# Substitutions in a minibinder against a Massilia lysozyme

The target is lysozyme from Massilia sp. REN29.

Target sequence: MLAHKGVCTKEELGRIVSVKMVDQEFERKIAKTEAIIHRNITVALHQAQFDELCSLAYNAGANGSSQTFRLVNRGDFNGAANNMSLMIKVRVVEKGKKKLVIAPGLIKRRAEESAPFRTEKSTTAVSE

Starting minibinder: DSNEEFLREYRRLARKNPEAYINSLLWAYDENGNDEIDLSEAPKSLRRLFKKWLKKNGEKVITRKNLYKIRKDYPVEHLVEAEYEGYEDDDQ

A model of the two together, with the target as the first chain:
């Protein structure tokens, strides 16, 4: 057993600690977000729906997600998807002036977050 | 132009989904979460439109309920234009 040779350099220990702290903070924020979903959602969700609702709440916060939660709890999954899809505007300051822009990154993110709620539309609307 | 394409899609979704559009306005401009528009957070052109509507209708506050009435009184395209143009050329 090489107990005497297991000493890491100061540089290596600093890097290891930094990576571990980032992982712990991310896990803590995810756990908080999962708790938000559990507290606010009263209907059954598929795993994909749960995962993407967590993604929304992580980005938009509990307050920012509250109307989406209400639509989900009402069983209006298509309405929830449409609500998420319109959460794409940001204010930016360019050369000292406020400017309203649509954020392309949010468009893609909202499309991914809303997709599991849209797939239920065809199944529930059609009896074949 | 990708900005024009995205804005066109936003208008389309807003037209077809009144509740989602009203939620998007409150998400952007309801700073304290009381289901009322904070007019100081709204773009200048949209703020002017809201103030005009309030005066005409004898109301004091843009509430969620009032936004449904405003949505009926104005085409959604005009509301979206007021939102976008108010920021674009507003240096205040």
């Amino acid at each position: 057993m090489l107990a005497h040779k297991g000493v890491c350099t100061k540089e290596e220990l600093g890097r290891i600690v930094s990576v571990k702290m980032v992982d712990q903070e991310f896990e803590r924020k995810i756990a908080k977000t999962e708790a938000i979903i559990h507290r606010n959602i009263t209907v059954a969700l598929h795993q994909a729906q749960f995962d993407e609702l967590c993604s929304l709440a992580y980005n938009a916060g509990a307050n920012g997600s509250s109307q989406t939660f209400r639509l989900v709890n009402r069983g209006d999954f298509n309405g929830a998807a449409n609500n998420m899809s319109l959460m794409i505007k940001v204010r930016v300051v360019e050369k000292g002036k406020k400017k309203l822009v649509i954020a392309p990154g949010l468009i893609k993110r909202r499309a991914e977050e809303s997709a599991p709620f849209r797939t239920e539309k065809s199944t529930t609307a059609v009896s074949e | 132009d990708s900005n024009e394409e995205f804005l066109r899609e936003y208008r389309r979704l807003a037209r077809k989904n009144p509740e989602a559009y009203i939620n998007s306005l409150l998400w952007a401009y309801d700073e304290n979460g009381n289901d009322e528009i904070d007019l100081s957070e709204a773009p200048k052109s949209l703020r002017r439109l809201f103030k005009k509507w309030l005066k005409k209708n004898g109301e004091k506050v843009i509430t969620r309920k009032n936004l449904y009435k405003i949505r009926k009184d104005y085409p959604v395209e005009h509301l979206v234009e007021a939102e976008y143009e108010g920021y674009e050329d507003d240096d205040q």

All structures here are computer models, and the effects on binding are predicted from them rather than measured.

## Helix 1 and the target's Leu86 patch

The first design combines Y10Q and Y29E, and its predicted affinity is far lower than that of the starting parent. The binder's Tyr10 rests on the target's Leu86, Ile88 and Lys89, while Tyr29 only grazes Arg91 and Leu100. With both rings replaced by polar side chains, no reliable pose emerges. Losing cover over the hydrophobic patch is a plausible cause.

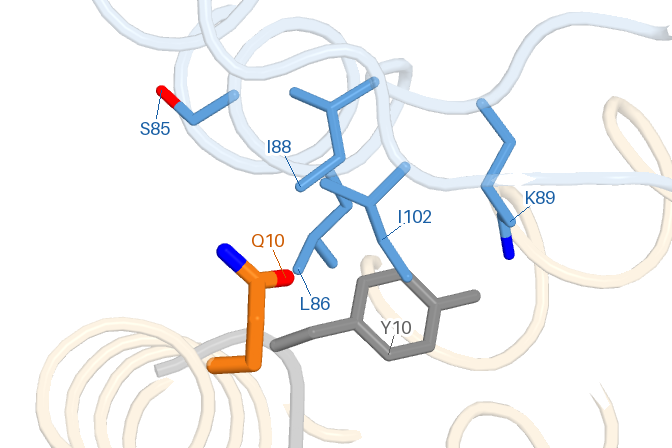
Y10Q beside the target's Leu86, Ile88 and Lys89, with the old side chain gray, the new one orange and target residues blue. Only one of the repeated predictions is pictured each time, with dashes for its possible hydrogen bonds; the text goes by what most predictions agree on, which may be fewer bonds.

Pairing A14L with D91H is also predicted to be very harmful, and again the complex cannot be modelled confidently. In the parent, Ala14 just reaches the target's Leu86, and Asp91 has no stable contact. Leucine may be too bulky here, but these sparse contacts do not settle the cause.

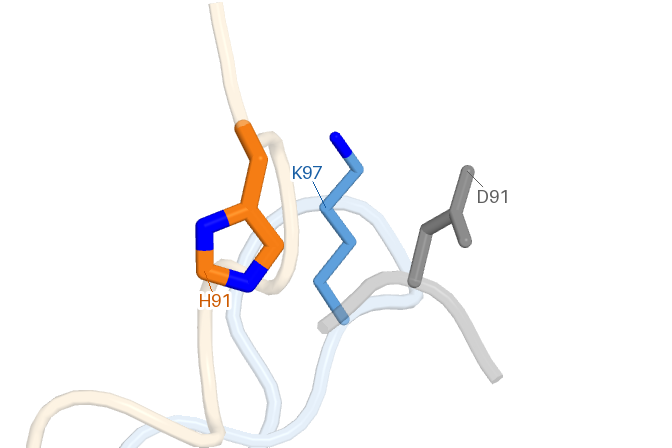
D91H near the target's Lys97, with the variant laid onto the parent's pose.

## Helices 1 and 2, from Arg74 to Ile102 on the target

With N3D and E19G, the modelled interaction gets weaker. The binder's Glu19, in helix 2, forms a salt bridge with the target's Arg74. Glycine gives up that bridge and also tends to destabilize helices. Asp3 brushes the target's Pro104, where Asn3 had no lasting contact, which seems small compensation.

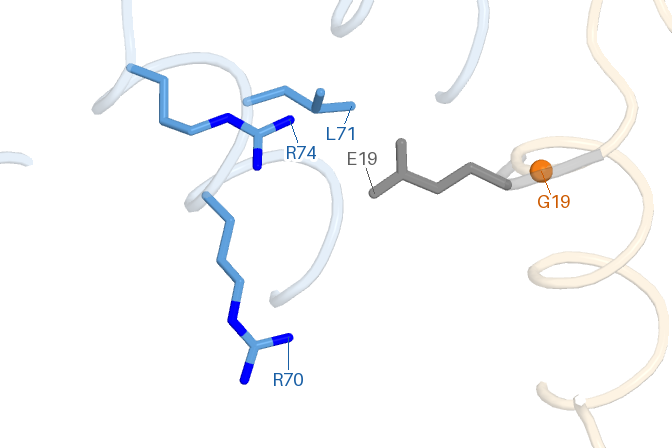
E19G opposite the target's Arg70, Leu71 and Arg74.

Y10L together with D91Q lowers predicted affinity. Leu10 keeps the target's Ile88 and reaches Ile102, but lets go of Leu86 and Lys89. Neither version of binder residue 91 holds a steady contact. This suggests that position 10 needs the breadth of a ring as well as hydrophobicity.

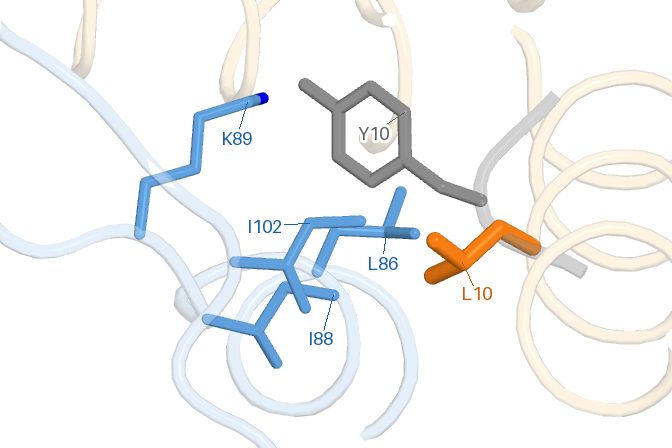
Y10L among the target's Leu86, Ile88, Lys89 and Ile102.

The predicted effect of N17L with E19D is negative. Leu17 still lies against the target's Asn82 but cannot make the hydrogen bond that Asn17 does. Asp19 keeps the negative charge, yet is one carbon shorter than glutamate and no longer bridges to the target's Arg74. Either loss could matter.

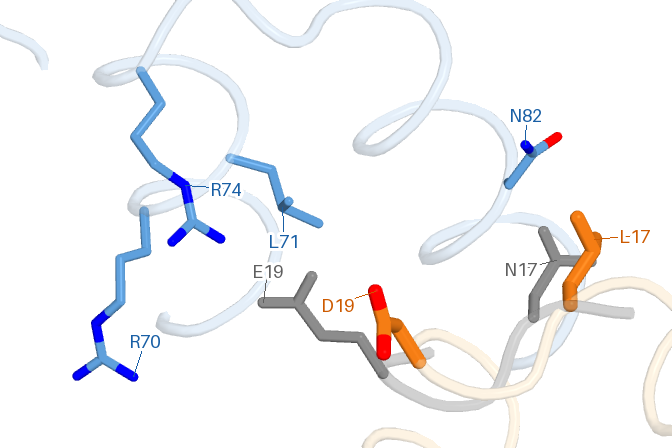
N17L and E19D, with the target's Arg74 and Asn82.

A design carrying L7E and E19G has lower predicted affinity too. Glu7 and Gly19 make only glancing contact with the target's Ile102 and Asn83, respectively, and the binder's Trp27 picks up Ala60. The Arg74 bridge is again missing. Its loss is common to all three designs altered at position 19, although none changes that residue alone.

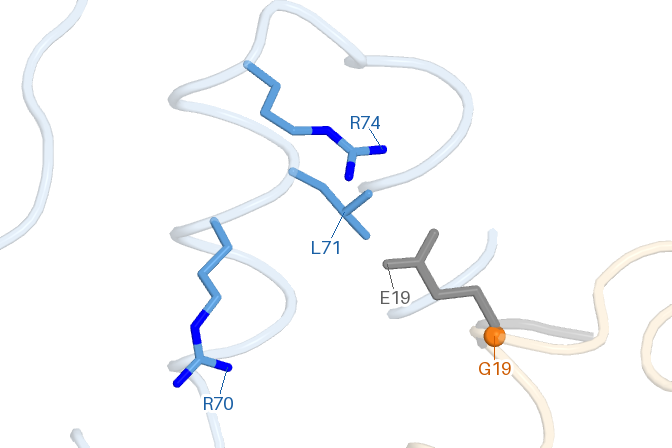
E19G facing the target's Leu71 and Arg74.

F6R with R15K raises predicted affinity, and this design becomes the parent. Phe6 lies on the target's Ile102 and Ile107. Arg6 keeps both and adds Pro104, probably because its long hydrocarbon stem can pack while its charged tip stays in water. The binder's Tyr10 also gains Ile102, and its Arg64 gains Gln67. Position 15 has no regular target contact before or after, so Arg6 is the likelier contributor.

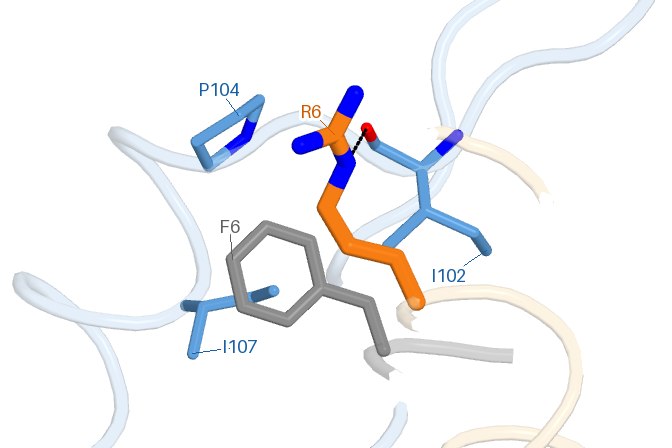
F6R against the target's Ile102, Pro104 and Ile107.

## Around the target's Asn83 and Leu86

Introducing L13Y and E41Q makes the modelled interaction much weaker. Tyr13 keeps the contact that Leu13 makes with the target's Leu86, adding Ser85 and a hydrogen bond to Arg118. However, the binder's loop residue Glu41 forms salt bridges with the target's Arg91 and Lys98, and neutral Gln41 retains just a hydrogen bond to Arg91. The lost charge pairing may outweigh the additions.

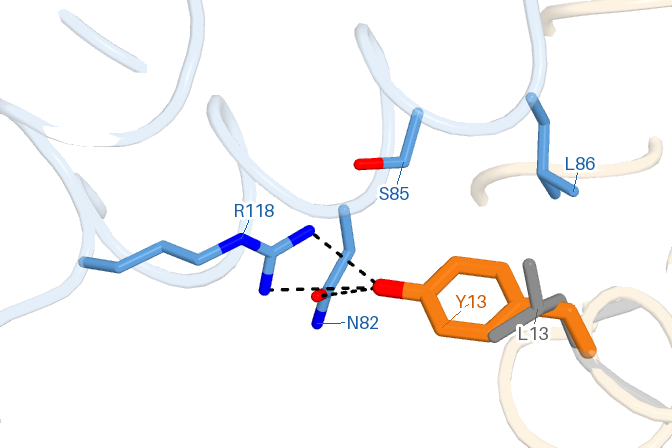
L13Y near the target's Ser85, Leu86 and Arg118.

N23Q alone is predicted to be very harmful. The binder's Asn23 fits against the target's Gln67 and Asn83, hydrogen bonding to the latter, whereas Gln23 keeps only Gln67. The binder's Ala20 moves from Asn83 to Asn82, Glu19 loses its bridge, and Arg6 loses Ile107. One extra methylene group apparently disturbs the seating of both helices.

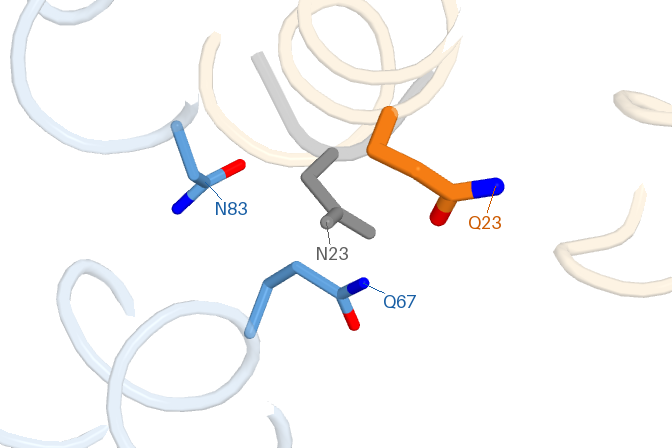
N23Q with the target's Gln67 and Asn83.

Predicted affinity falls sharply with Y10R and A14L. In this parent, Tyr10 spans the target's Leu86, Ile88, Lys89 and Ile102 and hydrogen bonds to Lys89. Arg10 keeps only Leu86 and Ile88, and brings a positive charge near the lysine. Leu14 presses on Leu86 more than alanine does, while the binder's Asn17 and Ala20 lose Asn82 and Asn83, perhaps because the larger residue props the surfaces apart.

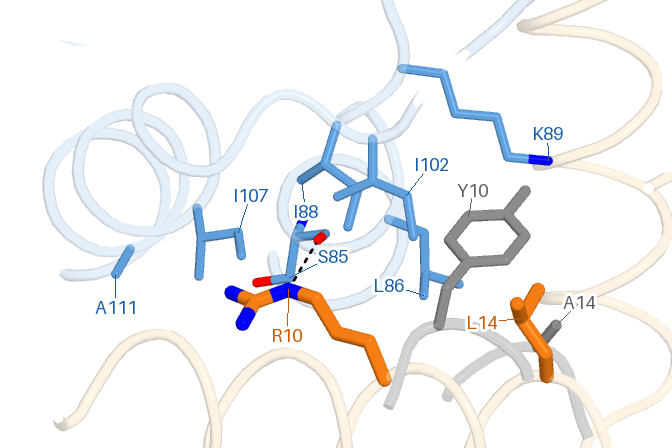
Y10R and A14L over the target's Leu86, Ile88, Lys89 and Ile102.

L13V with A28G is predicted to be harmless but brings no clear gain, so the parent stays. Val13 still contacts the target's Leu86. Gly28 preserves the hydrogen bond from Ala28 to the target's Arg91, since that bond uses the binder's backbone. Small gains and losses elsewhere appear to balance.

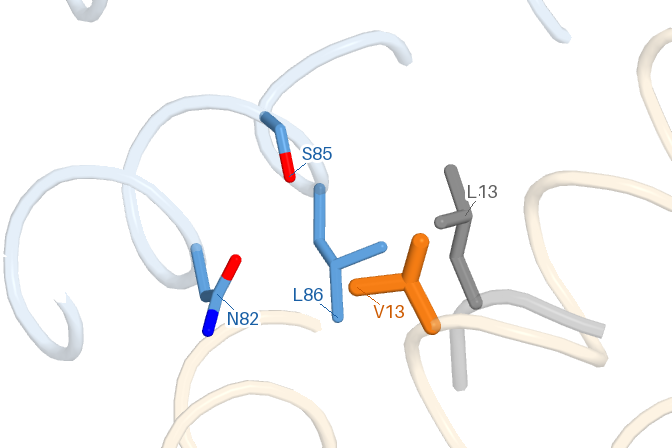
L13V beside the target's Asn82, Ser85 and Leu86.

## The target's strands, Lys89 to Ile102

The single substitution A28M has a positive predicted effect and gives the next parent. Met28 keeps the backbone hydrogen bond and adds packing against the target's Lys89 and Arg91. Flexible, nonpolar methionine suits the hydrocarbon stems of these charged residues, which likely explains the gain. The binder's Glu41 loses its bridge to Lys98 but gains a backbone hydrogen bond with Arg91.

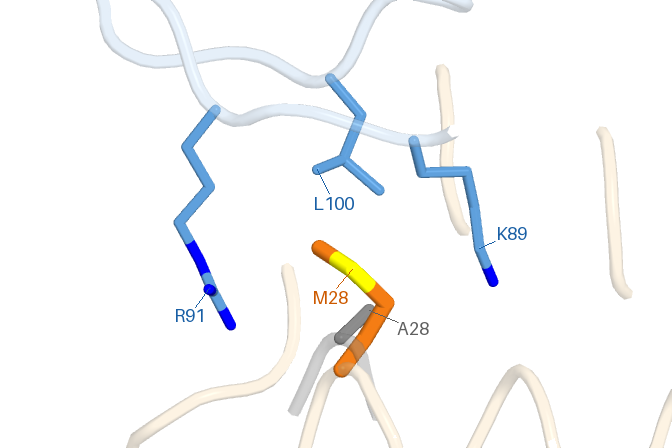
A28M next to the target's Lys89, Arg91 and Leu100.

With S24F and E83I, predicted affinity is much lower, and no dependable pose is found. In the parent, Ser24 sits against the target's Leu86, and Glu83 of helix 5 touches Leu100. Both engage the target's Lys89, through a hydrogen bond and a salt bridge respectively. Neither replacement can do that, and phenylalanine may also crowd the site.

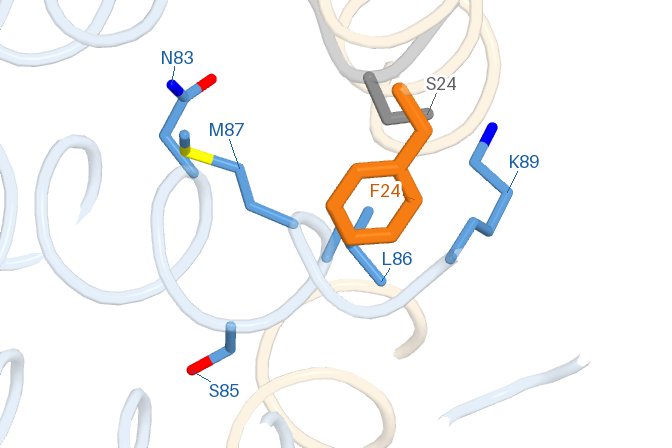
S24F near the target's Leu86, Met87 and Lys89, with the variant laid onto the parent's pose.

Combining E83D and Y87I greatly weakens the modelled interaction. Asp83 keeps the bridge to the target's Lys89 but loses Leu100. The binder's Tyr87 hydrogen bonds to Arg91, pairs backbones with Lys98 and lies along Lys98 to Leu100. Ile87 instead contacts Lys89 and Leu100 to Ile102, with neither hydrogen bond. Hydrophobic packing seems a poor replacement for that polar anchoring.

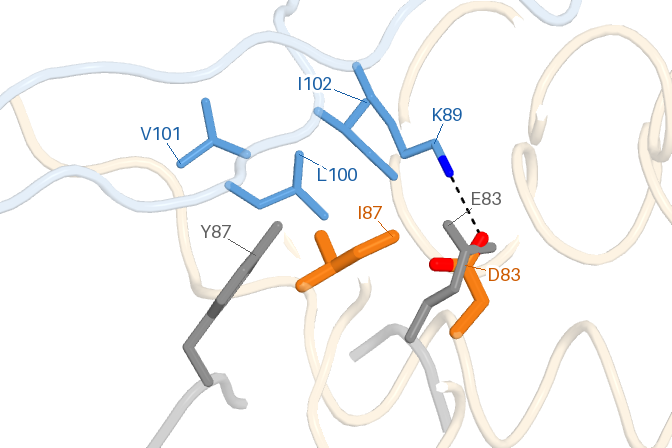
Y87I and E83D with the target's Lys89, Leu100 and Ile102, the parent laid onto the new pose.

Y21F with Y84Q is predicted to be helpful, and both are carried forward. Binder residue 21 only skims the target's Leu86 in either form. Tyr84 covers the target's Lys89 and Leu100 to Ile102, while Gln84 scarcely reaches Leu100. The binder's Tyr29 now settles on Leu100, but Trp27 and Glu83 lose some packing. The contacts do not explain this improvement.

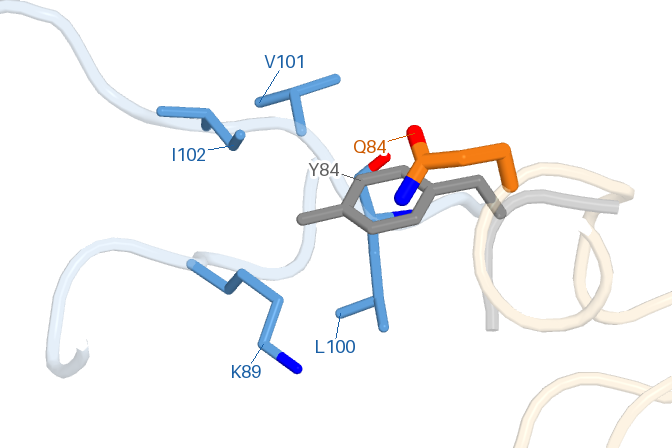
Y84Q near the target's Lys89, Leu100, Val101 and Ile102.

The predicted effect of Y29Q plus E41G is strongly negative. Gln29 gives up the target's Leu100 and only brushes Arg91. Gly41 replaces both of Glu41's bonds to Arg91 with a backbone pairing to Leu100. The pose shifts: the binder's Trp27 finds new contacts, but Arg6 leaves Ile102 and Pro104, and Met28 loses its hydrogen bond. As with E41Q, the missing negative charge is a likely factor.

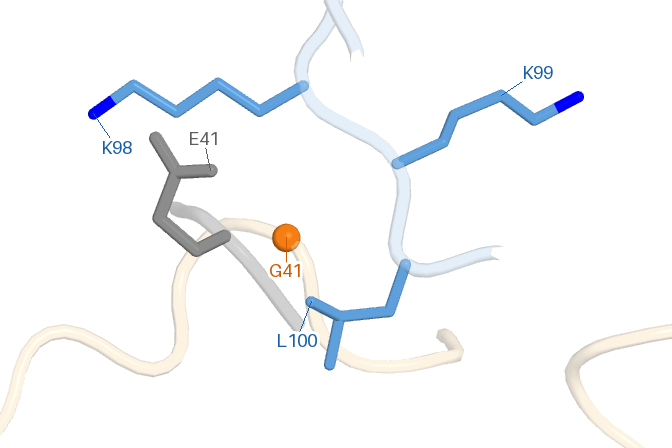
E41G near the target's Lys98, Lys99 and Leu100, with the parent laid onto the new pose.

D35Y with Y87F gives lower predicted affinity. Like Asp35, Tyr35 makes only faint contact around the target's Gln67. Phe87 packs along the target's Arg91 and Lys98 to Leu100, but has no hydroxyl to bond to Arg91, and the backbone pairing with Lys98 also disappears. The binder's Tyr29 loses Leu100 as well. As with Y87I, the hydrogen bonds seem to matter more than added packing.

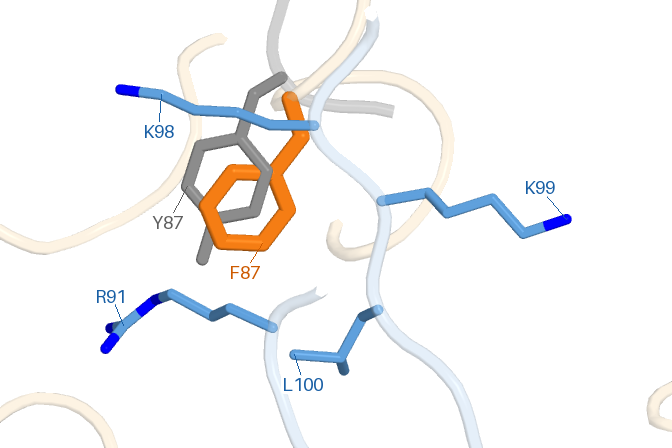
Y87F among the target's Arg91, Lys98, Lys99 and Leu100.

## The whole interface

The best design carries F6R, R15K, Y21F, A28M and Y84Q. Its interface is modelled confidently, and its predicted affinity is far higher than the starting design's.

Final sequence: DSNEERLREYRRLAKKNPEAFINSLLWMYDENGNDEIDLSEAPKSLRRLFKKWLKKNGEKVITRKNLYKIRKDYPVEHLVEAEQEGYEDDDQ

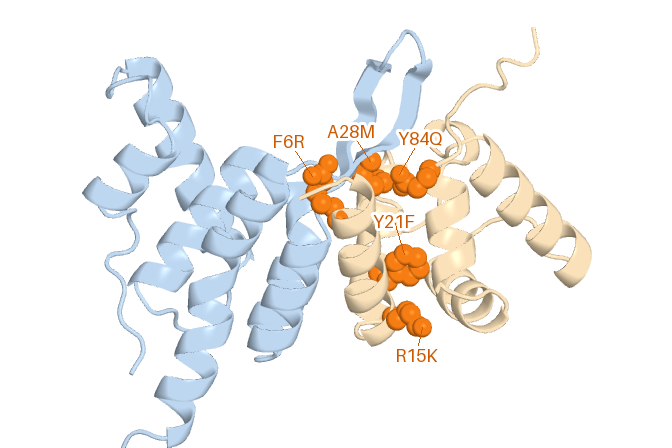
The final complex, with the target pale blue, the binder pale orange and the substituted side chains as orange spheres.

The predictions favor a binder that covers the target's hydrophobic patch and secures its edges with polar bonds. On helix 1, that means long-stemmed Arg6 over Ile102, Pro104 and Ile107, a broad Tyr10 ring across Leu86, Ile88 and Lys89, and a modest aliphatic residue at position 13. On helix 2, Glu19 reaches the target's Arg74, Asn23 fits Asn83, Trp27 lies on Gly64 and Met87, and Met28 packs on Lys89 and Arg91. The binder's Asn17 adds a hydrogen bond to Asn82.

Along the target's basic strands, the models favor acidic and hydrogen-bonding partners: Glu41 and Tyr87 for Arg91, and Glu83 for Lys89, with Tyr29 covering Leu100. They disfavor lengthening Asn23, bulk at positions 14 and 24, shortening Glu19, neutralizing Glu41, and replacing Tyr10 or Tyr87. Only the preferences at positions 23 and 28 come from single substitutions, so those drawn from paired changes are more tentative.